Biochemist: The target is a glutaredoxin from Bacillota, with this sequence: MEKLTLYVGTTCPFCKKVESFMEDKGIDSVEIKNIDEDKEAREYLIEKGGKKQVPCLFIGDKPLYESLDIIKYLKENVA

The starting binder is a nanobody of 122 residues: EVQVVESGGGLVQPGGSLRLSCAASGFTEPFSQRSLGWYRQAPGNQHERVAIITRGGETKYPDSVKGRFTISRDNAKNTGYLQMNSLKSEDTAVYYCATRARDPGGTFYRYWGQGTQVTVSS

The predicted pose of the binder on its target:
Amino acid sequence: MEKLTLYVGTTCPFCKKVESFMEDKGIDSVEIKNIDEDKEAREYLIEKGGKKQVPCLFIGDKPLYESLDIIKYLKENVA
Amino acid sequence: EVQVVESGGGLVQPGGSLRLSCAASGFTEPFSQRSLGWYRQAPGNQHERVAIITRGGETKYPDSVKGRFTISRDNAKNTGYLQMNSLKSEDTAVYYCATRARDPGGTFYRYWGQGTQVTVSS
Repeated sequence: MEKLTLYVGTTCPFCKKVESFMEDKGIDSVEIKNIDEDKEAREYLIEKGGKKQVPCLFIGDKPLYESLDIIKYLKENVA
Repeated sequence: EVQVVESGGGLVQPGGSLRLSCAASGFTEPFSQRSLGWYRQAPGNQHERVAIITRGGETKYPDSVKGRFTISRDNAKNTGYLQMNSLKSEDTAVYYCATRARDPGGTFYRYWGQGTQVTVSS
């Protein structure tokens, strides 16, 4: 299974929806990085994701945007 | 400050039992609103999750410990537990608990304890 990394922001309601889903399902295999606190994470998101937008789930090096699509992916592949 | 501290490790014979505790303090969110996990690491190996209890109380275990390990928690005491029965030599490892919580700034982090050693040997 490829490494999963969720990029989030501090004041981000859609990020909170994904995080809450992860807590409801006990998903602990997803690393979380906050772009408001981690410059390297912010730079990586911009470079590899193509835009400074959160939430973004990296499946390996492939970005997946939109909280509902992220939740669907986690539900189908991780939960 | 937020803190997670494991205790209860020790030396035990095969077939024996131990109960680990995971004391959480300094968190602003109620313990009941968080999931709690127990993990172990033997030398040369990666972390293995051995138990998780979800926010809603559902528990999950890998086949390696299912039926022998039980995770629980006491939300009033902000303490989680891992009851380990029928211990085997392959259960020898450092055991960690971890939980995710929001810090006061709203950032969601995973907080780990320092670990407690469990040694199963004759």

Where do they meet?

Structural biologist: The site covers a target helix bearing K16, E19, S20, E23, D24 and K25, the loop from G26 to V30, strand residues I32 and N34, and nearby T10 and E37. Numbering runs sequentially along each chain, with no antibody scheme. Every structure and outcome here is computed, and none comes from an experiment.

Biochemist: Each mutant is made from the best nanobody so far, the incumbent, and compared with it. How does predicted affinity change with F108S?

Structural biologist: Predicted affinity falls. F108, in CDR3, rests against the target's E19, E23 and I32. The serine mutant has no reliable bound structure, but such a small polar group probably cannot cover the isoleucine and the glutamates' carbon stems.

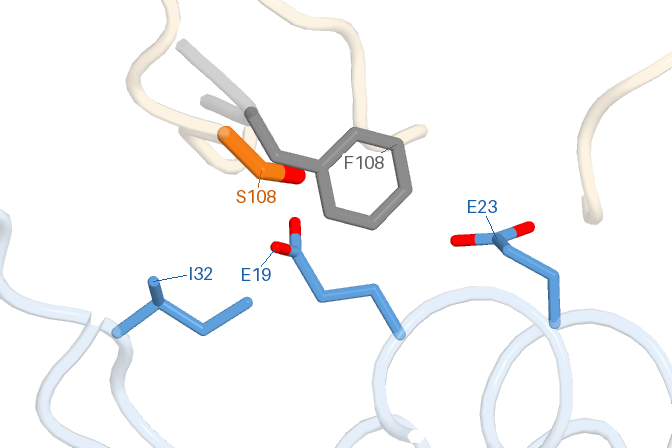
F108S, with the old side chain in gray, the new one in orange, and target residues E19, E23 and I32 in blue. Here and below, any dashes link polar atoms that lie close in one sampled model; only those that persist from model to model count as bonds in the text.

Biochemist: Suppose R102Q were present. Would the nanobody be a poorer binder?

Structural biologist: Yes, a poorer one, by prediction. This CDR3 arginine lies against target K16 and forms a salt bridge with E19. The mutant's placement is uncertain, though neutral glutamine would necessarily give up that charge pairing.

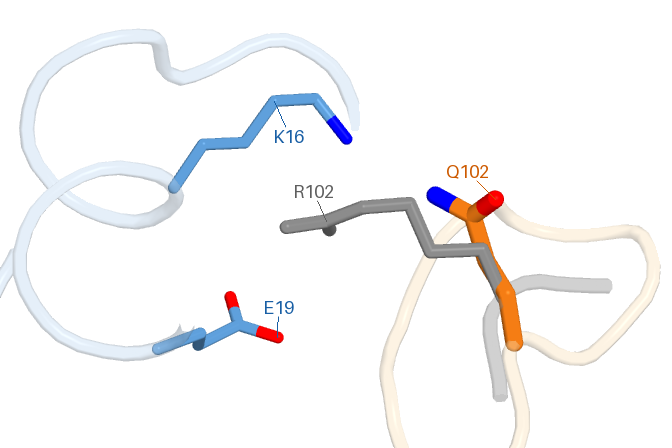
R102Q beside target residues K16 and E19.

Biochemist: How would you characterise S35K together with R100M?

Structural biologist: Impaired binding is predicted. S35, in CDR1, hydrogen-bonds to target E23, while R100, in CDR3, bonds to the target backbone at I27 and V30 and touches I32. Methionine's side chain cannot donate those bonds, but with two mutations and no dependable pose, I cannot assign the blame.

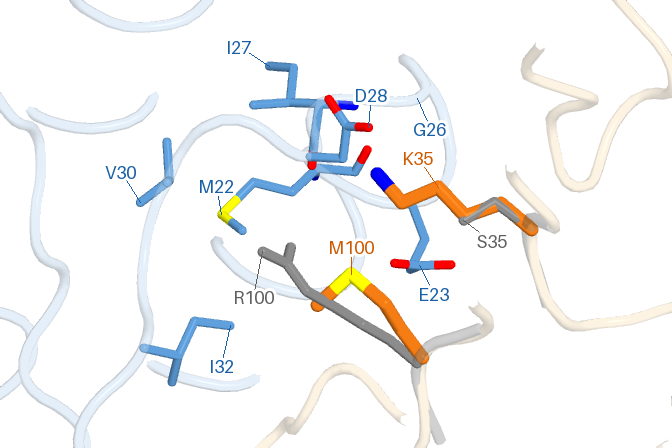
S35K and R100M laid onto the earlier design's pose, near target E23, I27, V30 and I32.

Biochemist: Is R100S with R102K a stronger binder, a weaker binder, or no change?

Structural biologist: A weaker binder, as modelled, with no clear docking position. Serine is probably too short to reach the target backbone that R100 holds. Lysine keeps the charge of R102 but may meet target E19 less well. Either mutation could be responsible.

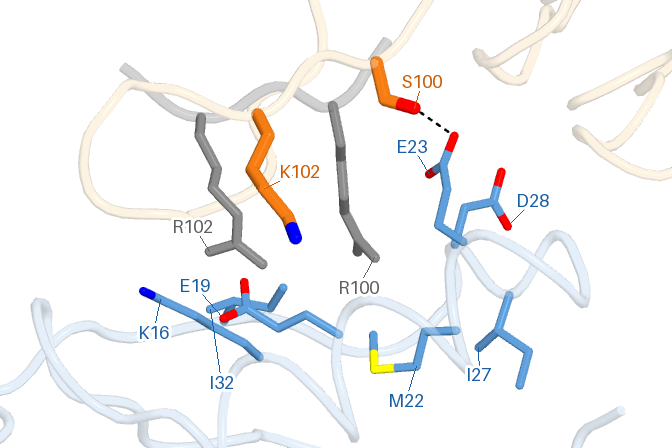
R100S and R102K with target residues including K16, E19, I27 and I32.

Biochemist: Is R55Y likely to gain or lose affinity?

Structural biologist: It is predicted to lose affinity. R55, in CDR2, hydrogen-bonds to target S20 and lies against D24, forming a salt bridge. Where tyrosine would sit is unresolved, but it brings no positive charge for the aspartate.

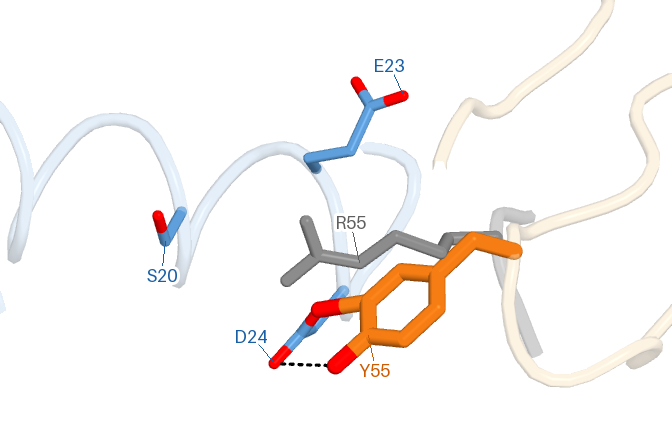
R55Y beside target residues S20, E23 and D24.

Biochemist: Would T107Y be preferred over the incumbent?

Structural biologist: No, the incumbent is expected to bind better. T107, in CDR3, nestles against target N34 and E37 and hydrogen-bonds to both. A large ring may not fit there, although the mutant's structure is too uncertain to show it.

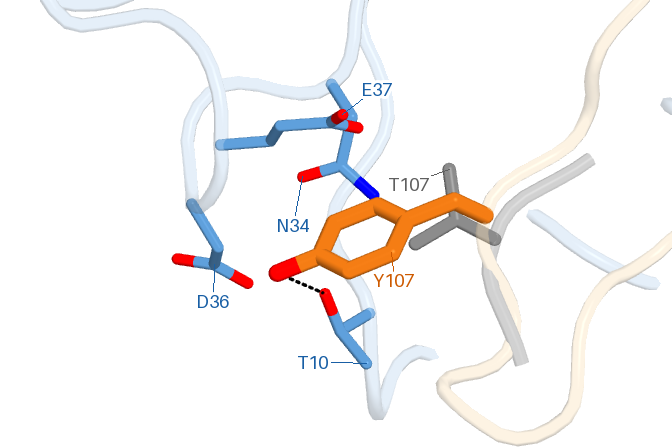
T107Y among target residues T10, N34, D36 and E37.

Biochemist: What happens to predicted affinity with F108H plus R110Y?

Structural biologist: It falls, and no convincing complex emerges. Histidine offers a smaller, more polar ring to the patch around target I32. Tyrosine replaces a CDR3 arginine that leans on target D28 and bonds to its backbone. Their effects cannot be separated here.

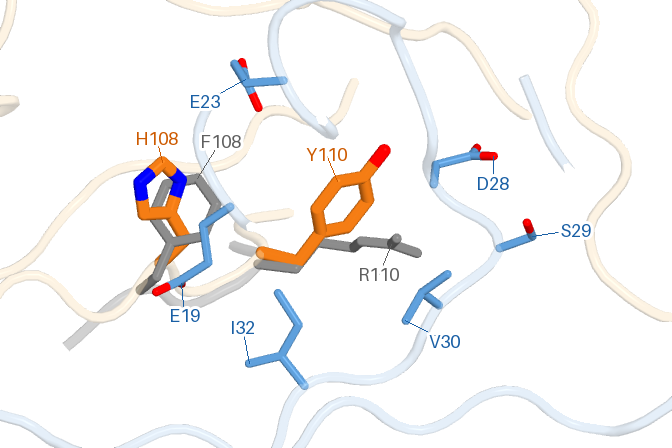
F108H and R110Y with target residues including E19, E23, D28 and I32.

Biochemist: Suppose G56K and Y109R were present. Would that make a poorer binder?

Structural biologist: No, a better one by prediction, and it becomes the incumbent. In CDR2, G56 has no lasting contact, whereas lysine reaches target D24. In CDR3, the hydrogen bond from Y109 to target E37 gives way to a salt bridge. Both mutations put positive charge near acidic residues, which plausibly helps, but this mutant cannot apportion the credit.

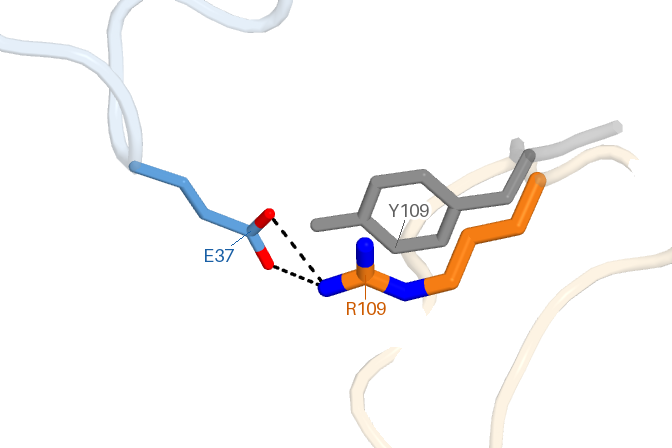
Y109R beside target residue E37.

Biochemist: What is the binding outcome of T54R with F108N?

Structural biologist: Greatly impaired binding is predicted. T54, in CDR2, sits against target D24, where arginine may be too bulky, and asparagine removes the ring covering target E19, E23 and I32. Both explanations are inferences, since this double mutant cannot be placed reliably.

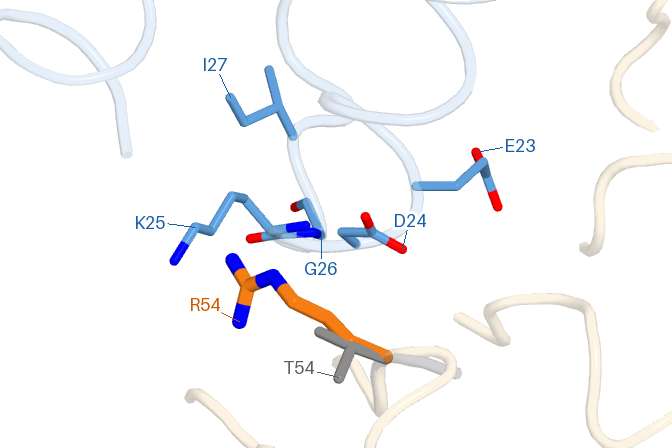
T54R laid onto the earlier design's pose, beside target residues E23 through I27.

Biochemist: Where does K60Q belong: stronger, weaker, or no change?

Structural biologist: Essentially no change in predicted binding, so the incumbent stays. At this CDR2 position, glutamine bonds to the backbone of target K25 just as lysine does, suggesting the charge is dispensable. Binder F108 loses its contact with target I32, without evident cost.

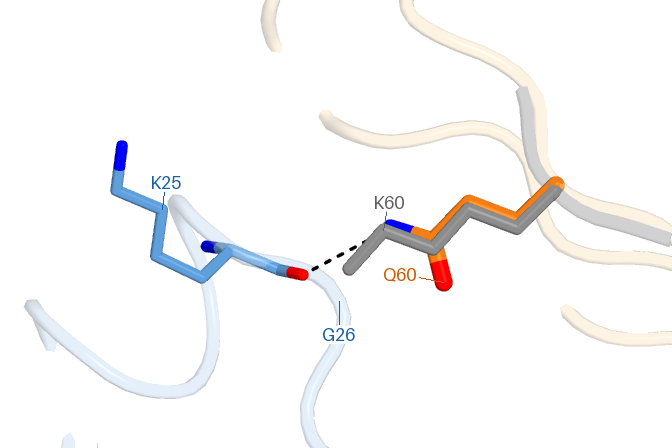
K60Q beside target residues K25 and G26.

Biochemist: Would you expect S35Y to gain or lose affinity?

Structural biologist: It is expected to gain affinity, and it is carried forward. Tyrosine gives up serine's side-chain hydrogen bond to target E23, keeps the backbone one, and spreads onto target G26 and D28. Glycine leaves room for a ring to approach, which may explain the benefit. Binder R55 also gains a backbone-to-backbone bond with target E23, while binder R49 loses its packing against target D28, and binder R100 its bond to target V30.

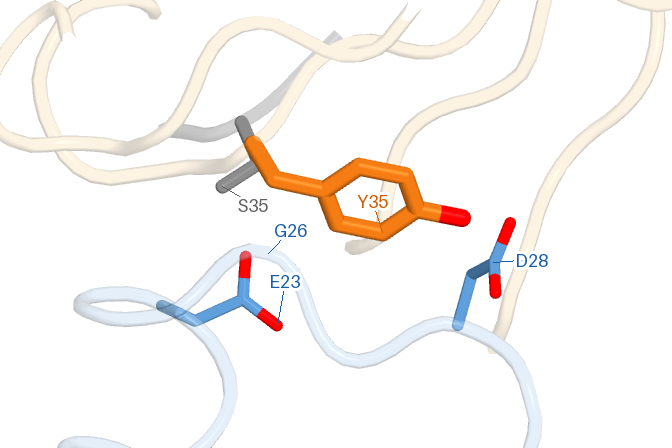
S35Y with target residues E23, G26 and D28.

Biochemist: Would Y35S combined with T54N be preferred over that incumbent?

Structural biologist: No, the incumbent is predicted to bind far better. Serine recovers its bond to target E23 but loses the ring's contacts. N54 bonds to the backbone of target D24, yet no longer touches K25 and G26 as threonine does. Other contacts rearrange too, with binder K60 releasing target K25. Undoing S35Y presumably accounts for some of the loss, and T54N may add to it.

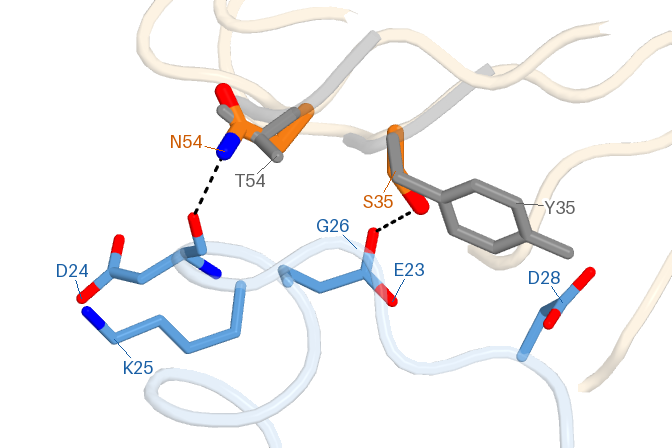
Y35S and T54N with target residues E23, D24, K25, G26 and D28.

Biochemist: Describe the change in predicted affinity with G106L and R110A.

Structural biologist: It falls sharply. Leucine gives CDR3 position 106 a new contact with target T10, but alanine abandons the packing and backbone bond that R110 makes at target D28. That loss is the more obvious suspect, although replacing a glycine could also strain the loop.

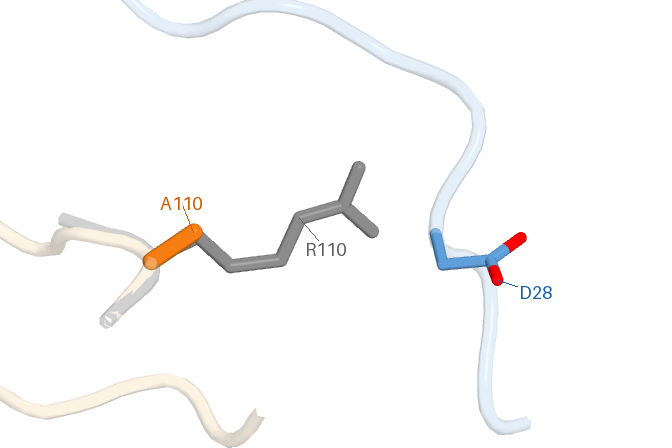
R110A beside target residue D28.

Biochemist: Suppose R55Y were present in the current incumbent. Would it bind more poorly?

Structural biologist: Yes, much more poorly, as computed. Here R55 hydrogen-bonds to target S20, pairs backbones with E23 and forms a salt bridge with D24. Tyrosine again leaves the binding position unsettled, so arginine's reach and charge appear to matter in both backgrounds.

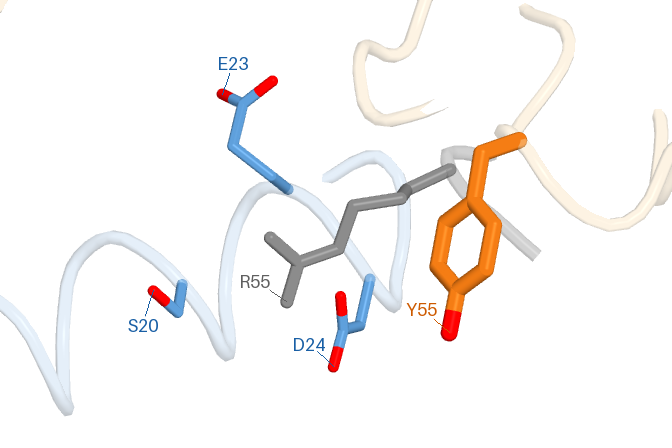
R55Y with target residues S20, E23 and D24.

Biochemist: How would you characterise R100E?

Structural biologist: Severely impaired binding, by prediction. In this incumbent, R100 forms a salt bridge with target E23 and bonds to the backbone of I27. The mutant yields no trustworthy pose, but glutamate would probably repel E23, and its side chain cannot donate that hydrogen bond.

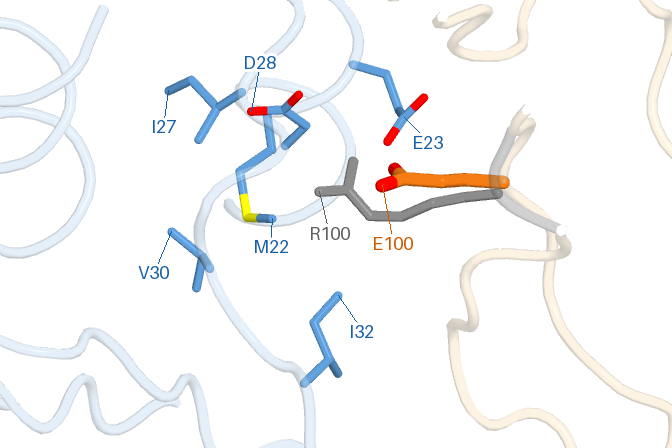
R100E laid onto the earlier design's pose, near target M22, E23, I27 and D28.

Biochemist: Does E29Q count as stronger, weaker, or no change?

Structural biologist: No real change is predicted, and it is not kept. Neither residue at this CDR1 position engages the target consistently. Some contacts elsewhere drop out, including binder Y35 with target G26, without appreciably shifting the outcome.

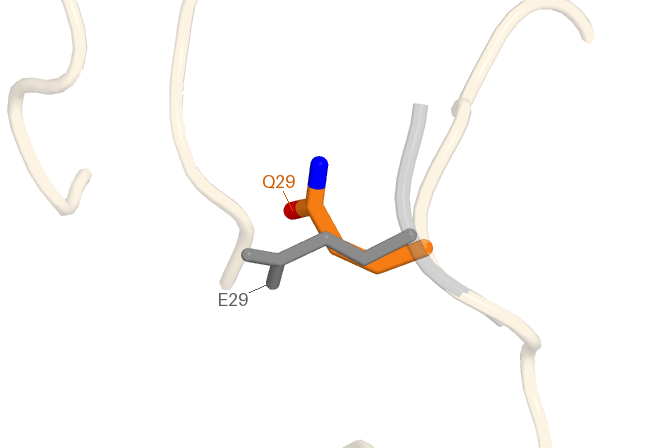
E29Q, with no target residue close enough to be drawn.

Biochemist: Is T107I likely to gain or lose affinity?

Structural biologist: A gain is predicted, making it the incumbent. Isoleucine surrenders threonine's hydrogen bonds to target N34 and E37, but still presses against both and extends to T10. Elsewhere, binder T54 gains a bond to the backbone of target D24, and binder D103 no longer sits near the like-charged target E37. Better packing and less repulsion may both contribute. Given the tyrosine result, shape seems to matter more than sheer bulk.

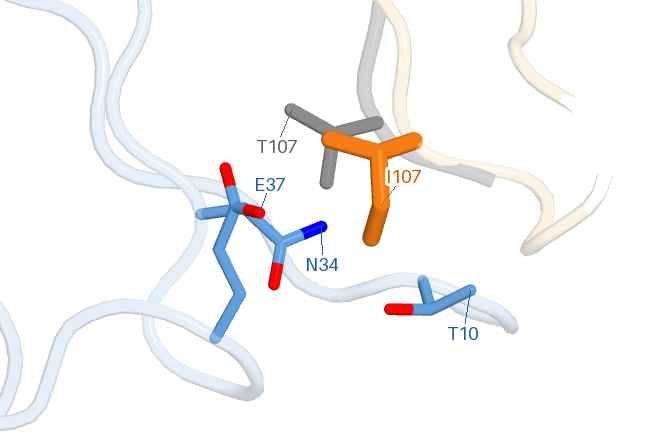
T107I among target residues T10, N34 and E37.

Biochemist: Would R109Y be preferred for engaging the target?

Structural biologist: No, the incumbent binds better in the prediction. Restoring tyrosine removes the salt bridge to target E37 and leaves no stable contact in its place. This single mutation supports a contribution from R109 itself, while the separate value of binder K56 remains unknown.

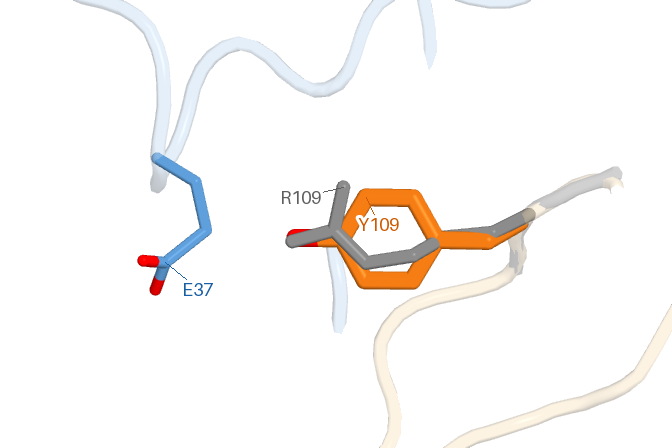
R109Y beside target residue E37.

Biochemist: Which design is best overall?

Structural biologist: The one carrying S35Y, G56K, T107I and Y109R: EVQVVESGGGLVQPGGSLRLSCAASGFTEPFSQRYLGWYRQAPGNQHERVAIITRKGETKYPDSVKGRFTISRDNAKNTGYLQMNSLKSEDTAVYYCATRARDPGGIFRRYWGQGTQVTVSS

It is predicted to bind far better than the starting nanobody, with moderate confidence in the modelled interface.

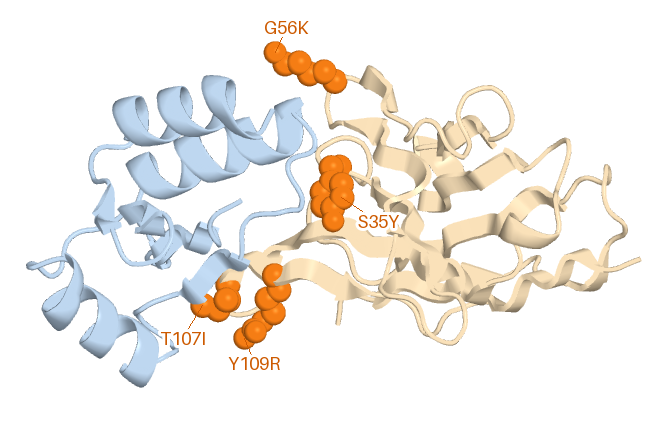
The whole final complex, with the target pale blue, the binder pale orange, and side chains that differ from the start as orange spheres.

Biochemist: What does this target want from a binder?

Structural biologist: The predictions favor arginines facing its acidic residues: binder R55 at target D24, R100 at E23, R102 at E19 and R109 at E37. Target D28 is held by binder R110, along with framework residues Y39 and R49, whose importance is untested.

They also favor well-fitted packing groups on the binder: tyrosine at 35 over the target loop, phenylalanine at 108 between helix and strand, and branched, nonpolar isoleucine at 107. Keeping T54 and R110 looks prudent, though that evidence comes from double mutants. Binder positions 29 and 60 tolerate glutamine without benefit.

They argue against removing or reversing those arginines' charges, putting tyrosine at 107, or trading F108 for a smaller polar side chain.